# Tuning a minibinder against a CHY zinc finger

The target is a CHY zinc finger from Corynebacterium: MAPAPSPRPAIHGVDVDPYGRCCHYRSSVDVIANRCATCNAWWACYQCHEQCADHPFGTVSVDADNTILCGVCGITMGYVLYARTHSCPHCGHGFNPGCALHKELYFHT

The starting design is an 86-residue minibinder: GKIEEEFLKELEKLFKKFSKMFRKILKEKKKGNEKKAEKFYREFLKELTKDDHRMYRKFPLKEYKRFKRFLRERYLDELFKLFPGP

Structure prediction before any mutation:
């Protein structure tokens, strides 16, 4: 299995572990981070951004590249690929299916 | 004045809109209609995050942003309990 080609980007949030899991969502599958268009940083969850940032979460287009980050291996992907998978397409680590309900917090069409 | 009155009318309209949407989510949850509750929840989130201040000409931008923050604080903690996940 080939590893991600670059170091993992930093993931912001409250009490974030090496896999990008924050104090709000700490299960084995809570490993994705979303990019805020306003601060251009990776955030472990929406609640982390609301607690730490001085601005509302800046949604990204569903068509934009590199908007979702796997905290396990560090690859990024867009919404379309993410929405078709249940796990990281590079490392195979599972993703929380509950994230699908929160698309509109992070993405716009 | 007239400008303040028009602002308050827009504020009331938006507050009633979000209150109505929230009650629709709760109603479907109570009925066990999970897919319909999720549909209304996504509609709520879409309206909550919409960059639509330009539609509300009498609503000062600073107050509009404070209102949107109030809505997030008022509703999202409970909604995240009903629809868990990051």
């Amino acid at each position: 299995m080939a590893p991600a080609p670059s170091p993992r980007p930093a993931i912001h949030g409250v009490d974030v572990d090496p896999y990008g899991r924050c104090c709000h969502y700490r299960s084995s599958v809570d490993v994705i981070a979303n990019r805020c268009a306003t601060c251009n940083a990776w955030w472990a969850c929406y609640q982390c951004h609301e607690q730490c940032a001085d601005h509302p979460f800046g949604t990204v287009s569903v068509d934009a590249d590199n908007t979702i980050l796997c905290g396990v291996c560090g690859i990024t992907m867009g919404y379309v690929l993410y929405a078709r998978t249940h796990s990281c397409p590079h490392c195979g680590h599972g993703f929380n299916p509950g994230c699908a309900l929160h698309k509109e917090l992070y993405f716009h069409t | 004045g007239k400008i303040e009155e028009e602002f308050l009318k827009e504020l009331e309209k938006l507050f009633k809109k979000f209150s109505k949407m929230f009650r629709k989510i709760l109603k479907e949850k109570k009925k066990g209609n999970e897919k319909k509750a999720e549909k209304f929840y996504r509609e709520f989130l879409k309206e909550l995050t919409k960059d639509d201040h330009r539609m509300y000409r009498k609503f000062p931008l600073k107050e509009y942003k404070r209102f949107k923050r109030f809505l997030r604080e008022r509703y999202l903690d409970e909604l995240f309990k009903l629809f868990p996940g990051p």

The binder's second helix lays E38, Y41, R42, L45 and T49 against target residues L101, H102, E104 and L105. Its third helix brings R72, L76 and F80 to target Y46, Q47 and E50, and its tail reaches toward target Y25 and C99.

Every structure here is computed, and every verdict on binding comes from a prediction rather than a measurement. Each mutant is made from, and compared with, the best design so far, called the template.

1. With R72S, the binder is expected to bind less tightly. The arginine in helix 3 rests against target Y46 and forms a salt bridge with target E50, while serine keeps neither contact. Losing that charge pair probably matters, especially as binder E73 now sits near the similarly negative E50.

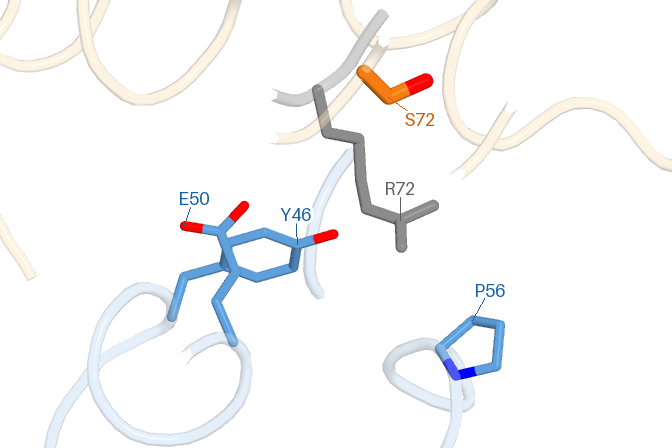
R72S beside target Y46, E50 and P56, with the old side chain gray, the new one orange and target residues blue. Only one of the repeated predictions is pictured each time, with dashes for its possible hydrogen bonds; the text counts only contacts that most of the models share.

2. Next is E63Q, and the mutant is predicted to bind about as tightly as the template. This helix 3 position makes no lasting contact with the target, with or without its negative charge.

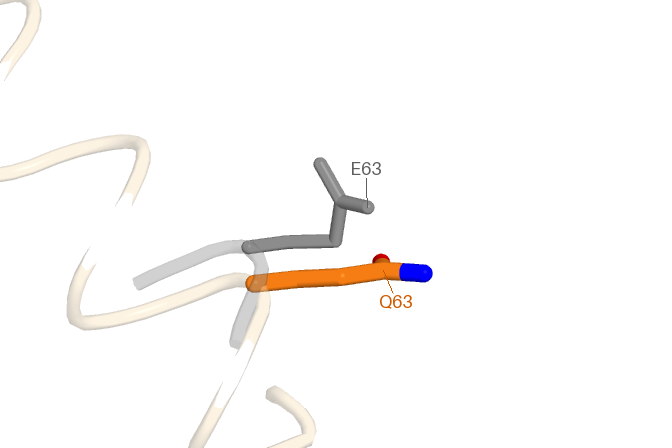
E63Q, with no target residue near enough to show.

3. E38Y pushes predicted binding down. The tyrosine in helix 2 still meets target L101 and adds a hydrogen bond to the backbone of target A100. However, binder L45 and P86 lose contacts with target H102, and binder F83 leaves L101. Making room for the ring may disturb its neighbors.

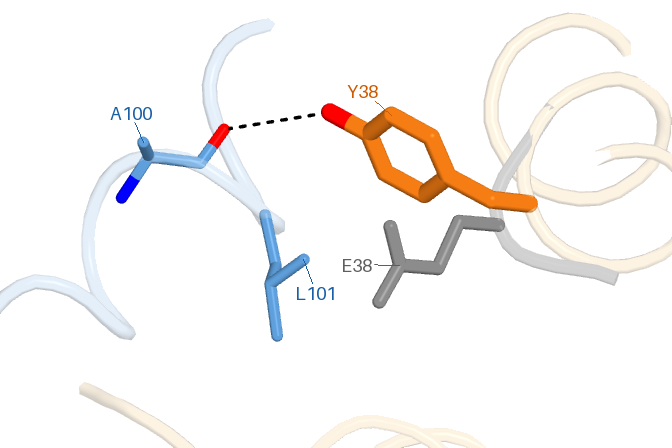
E38Y beside target A100 and L101.

4. With E38Q, the binder is expected to hold on about as tightly. Glutamine is close to glutamate in size and leans on target L101 as before, suggesting that shape matters more than charge here.

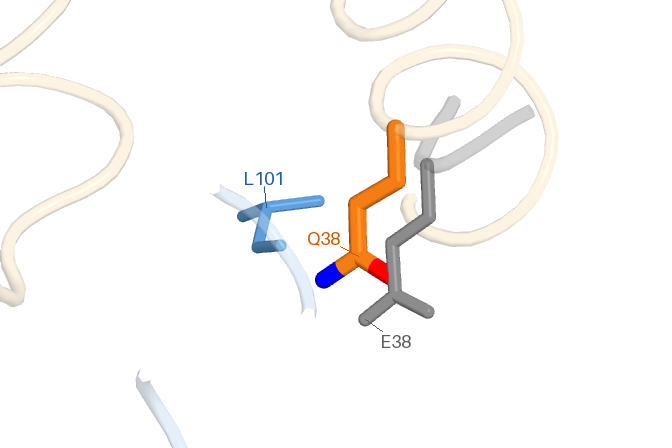
E38Q beside target L101.

5. The change is P86F, and the mutant is modelled as a far looser binder than the template. The terminal proline nestles against target Y25, N96 and C99, with a backbone hydrogen bond to H102. Phenylalanine trades N96 for target D30, I32 and C45, and its backbone bonds to target Y106 instead. The large ring may fit this pocket poorly.

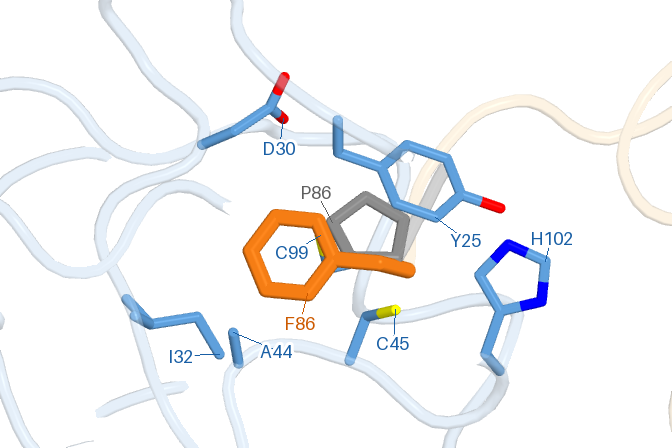
P86F among target Y25, D30, I32, C45, C99 and H102.

6. F80Y lowers predicted binding. The helix 3 ring keeps target Q47, H102 and L105 and adds Y46, while binder R72 stops packing against target E50. The added hydroxyl may be costly to bury, though the contacts alone don't settle it.

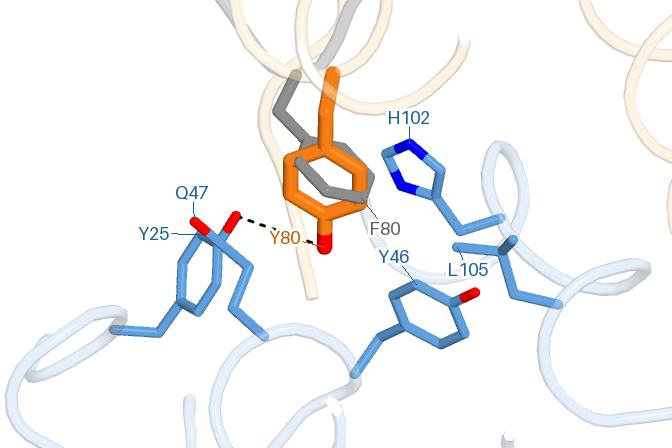
F80Y among target Y46, Q47, H102 and L105.

7. With R42A, binding is expected to stay about the same. The helix 2 arginine lies against target E104, which alanine only grazes, so that contact seems to contribute little.

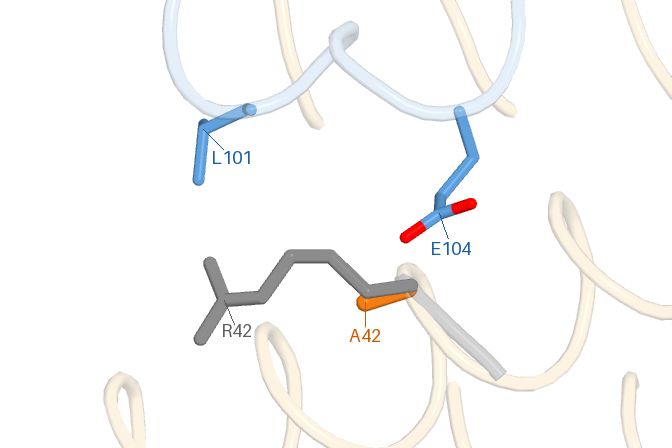
R42A beside target L101 and E104.

8. Next is L76A, and the mutant is predicted to bind far more loosely than the template. The helix 3 leucine covers target Y46, whereas alanine has no stable partner. Binder T49 also loses its hydrogen bond to the backbone of target E104. The missing hydrophobic packing is the likelier cost.

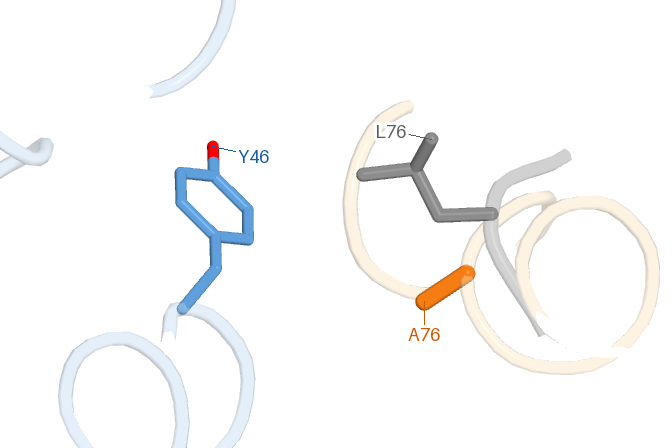
L76A beside target Y46.

9. P84Q moves predicted binding downward. Both residues only skim the target around G98 and H102, but binder P86 switches its backbone hydrogen bond from target H102 to Y106, and binder T49 loses its bond to target E104. Proline's rigidity may help position the tail.

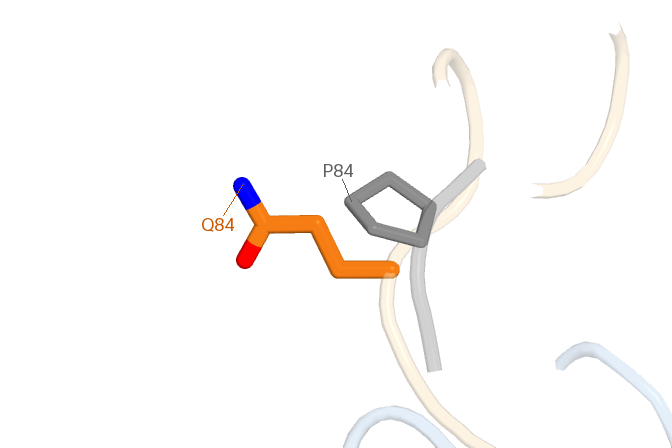
P84Q, with no target residue near enough to show.

10. With P86V, the binder is expected to bind about as tightly. Valine touches the same target residues as phenylalanine did, but keeps the backbone hydrogen bond to target H102. A compact side chain appears easier to accommodate.

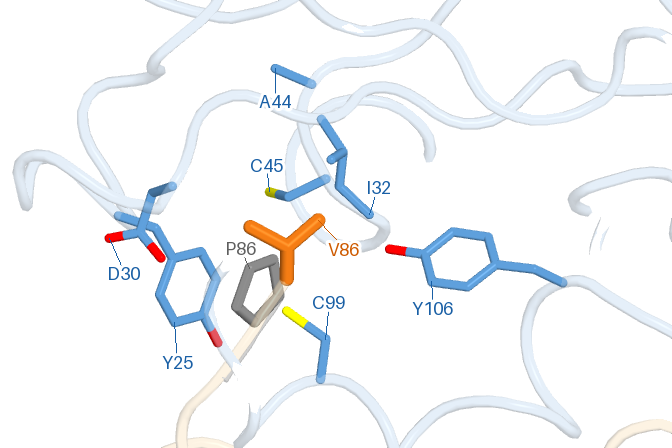
P86V among target Y25, D30, I32, C45 and C99.

11. The change is P86R, and the mutant is computed to be a much looser binder than the template. Arginine hydrogen bonds to the backbone of target G20, D30, I32 and A44, while its own backbone moves from target H102 to Y106. As with phenylalanine, a bulky, flat end group may cost more than the new contacts repay.

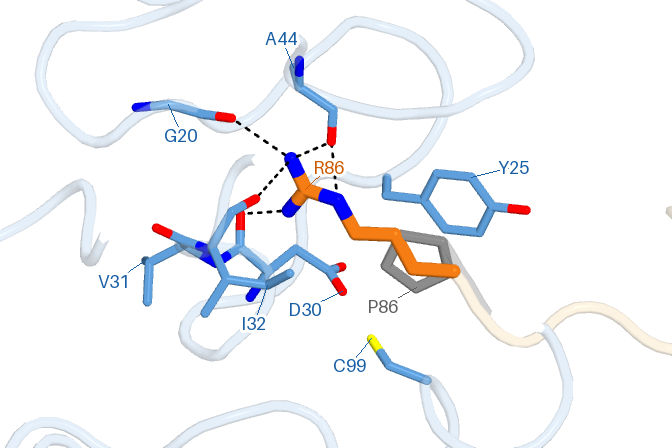
P86R among target G20, Y25, D30, I32 and A44.

12. P86K leaves predicted binding about where it was. Lysine finds the same hydrogen bond partners as arginine, including target Y106, so losing the bond to target H102 cannot alone explain the large drops. Its slimmer tip may fit better, but the contacts hardly distinguish the two.

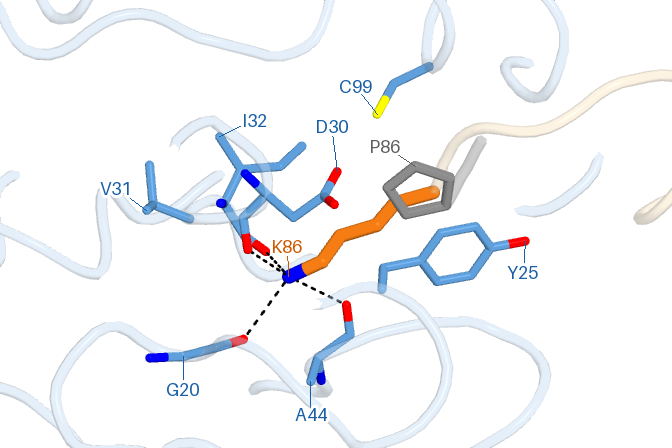
P86K among target G20, Y25, D30, I32 and A44.

13. With R69P, the binder is expected to bind more tightly. Neither residue at this helix 3 position holds the target directly. Elsewhere, binder D52 and H53 settle against target P56, though D52 also nears the like-charged target E50, and binder L45, T49 and R72 give up some contacts. Proline tends to bend or break helices, so it may reshape how the binder sits. This mutant becomes the template.

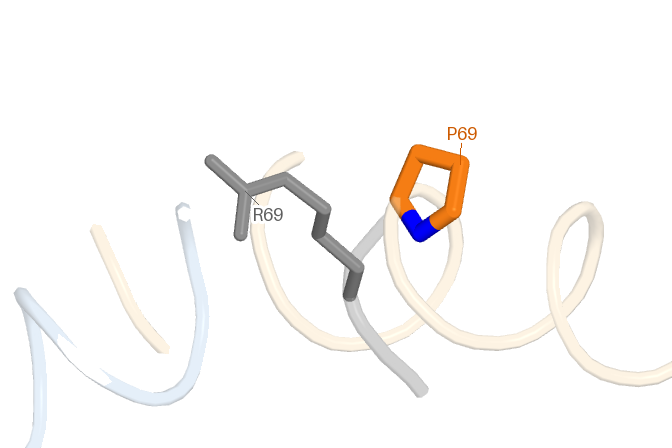
R69P, with the old binder overlaid on the new pose and no target residue near enough to show.

14. Next is P86Q, and the mutant is predicted to roughly match the new template. Glutamine keeps proline's contact with target Y25 and hydrogen bonds to the backbone of target D30, I32 and A44. These bonds may only repay the cost of taking polar groups out of water.

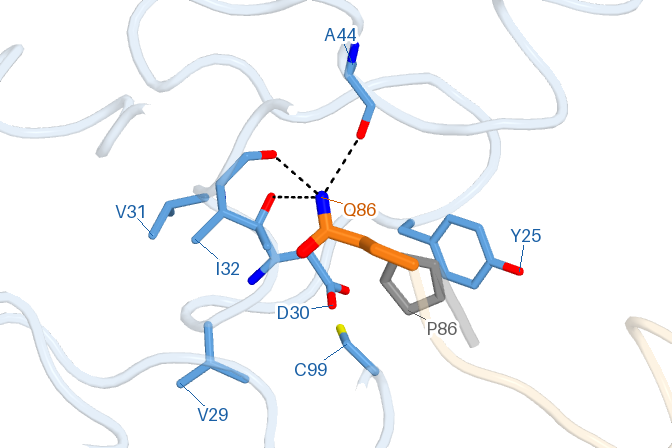
P86Q among target Y25, D30, I32, A44 and C99.

15. L48I has essentially no effect on predicted binding. The helix 2 leucine only brushes target Y46, so little seems to be lost when isoleucine falls out of contact.

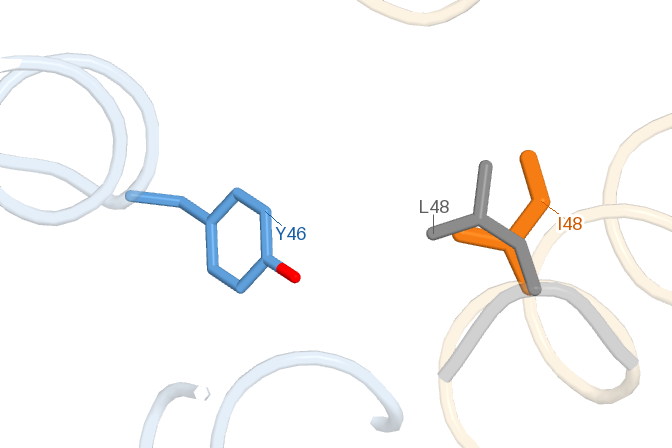
L48I beside target Y46.

16. With R42H, the binder is expected to bind about as tightly. In this template the arginine just grazes target L101. Histidine sits against target L101 and E104 and hydrogen bonds to the latter, yet the position again appears to carry little weight.

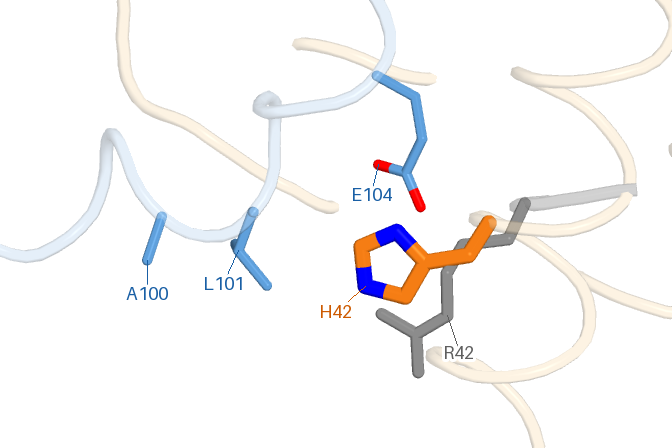
R42H beside target A100, L101 and E104.

17. The change is T49V, and the mutant is predicted to be a tighter binder than the template. Since R69P, this helix 2 threonine has lacked its hydrogen bond to target E104 and only skims target Y46 and L105. Valine replaces the hydroxyl with a methyl group and presses against L105, probably a better match for that nonpolar side chain. The template now carries R69P+T49V.

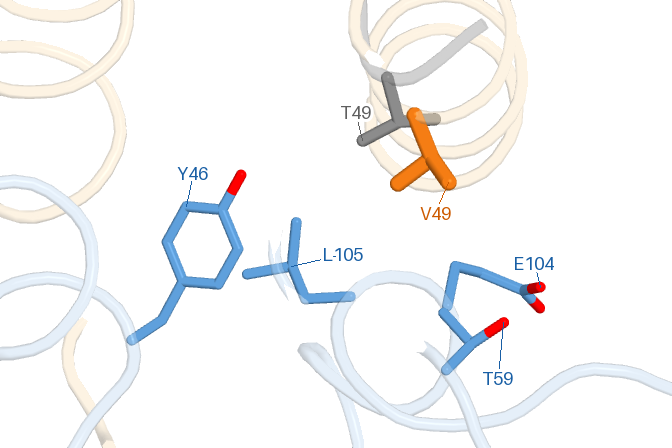
T49V among target Y46, T59, E104 and L105.

18. P86Q, made on this template, leaves predicted binding about level. Glutamine again bonds to the backbone of target D30, I32 and A44, while proline's contacts with target N96 and H102 disappear. The trade looks even.

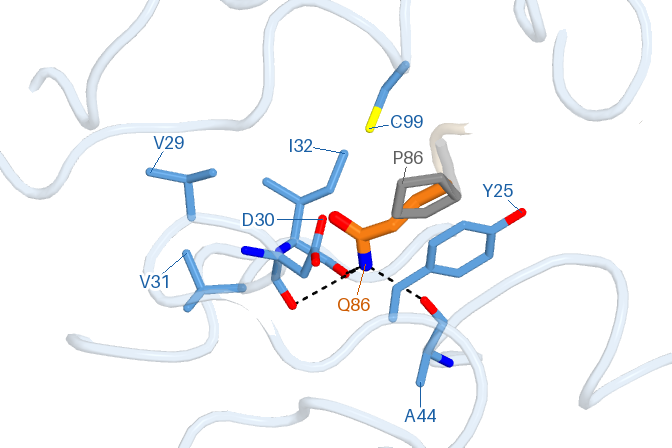
P86Q among target Y25, D30, I32, A44 and C99.

19. With V49A, the binder is expected to bind less tightly. Alanine loses touch with target L105, and new contacts from binder K68 to target A53 and H55 apparently don't compensate. This supports the idea that position 49 needs enough nonpolar bulk to reach the leucine.

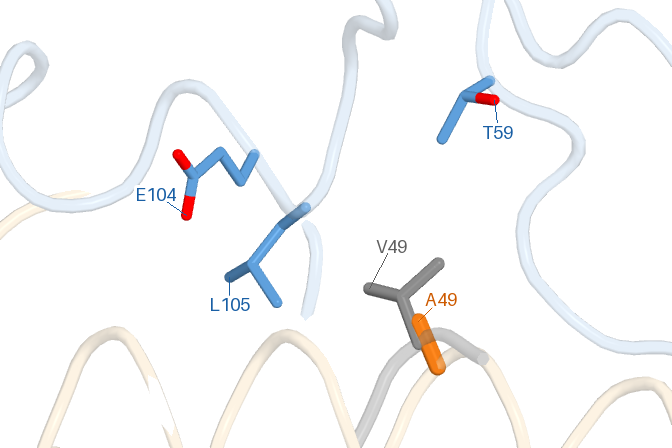
V49A beside target T59, E104 and L105.

The best design carries R69P+T49V and is predicted to bind far more tightly than the start, with a confidently modelled interface: GKIEEEFLKELEKLFKKFSKMFRKILKEKKKGNEKKAEKFYREFLKELVKDDHRMYRKFPLKEYKRFKPFLRERYLDELFKLFPGP

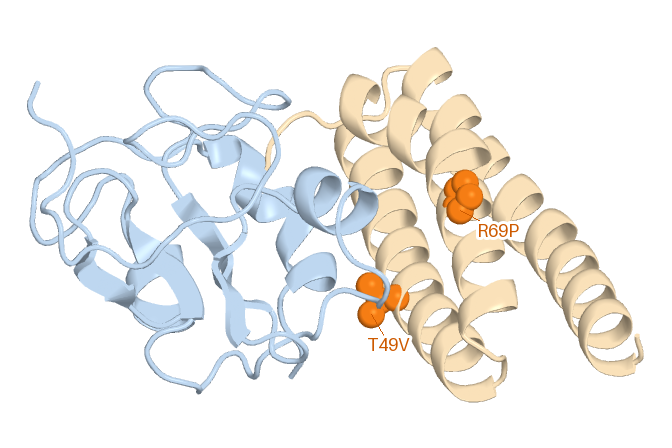
The final complex, with the target pale blue, the binder pale orange and the side chains changed by R69P+T49V as orange spheres.

So what does this target want? The predictions favor hydrophobic cover for target L105 and Y46. Valine at binder position 49 does better than threonine or alanine, and phenylalanine at 80 does better than tyrosine. Binder Y41, L45 and the tail backbone hold target H102, although Y41 and L45 are never varied. The starting pose also favors keeping binder L76 and R72. Neither is a steady contact in the final model, where binder K68 supplies the salt bridge to target E50.

The predictions also favor prolines at binder positions 69 and 84, probably for their effect on shape. In the final pose, binder D52, H53, Y56, L61 and Y64 spread across the target loop from D54 to F57.

Binder positions 42, 48 and 63 tolerate the changes tried, and 86 accepts proline, valine, lysine or glutamine. The models argue against phenylalanine or arginine at 86 and tyrosine at 38, all bulky side chains that make new contacts yet weaken predicted binding.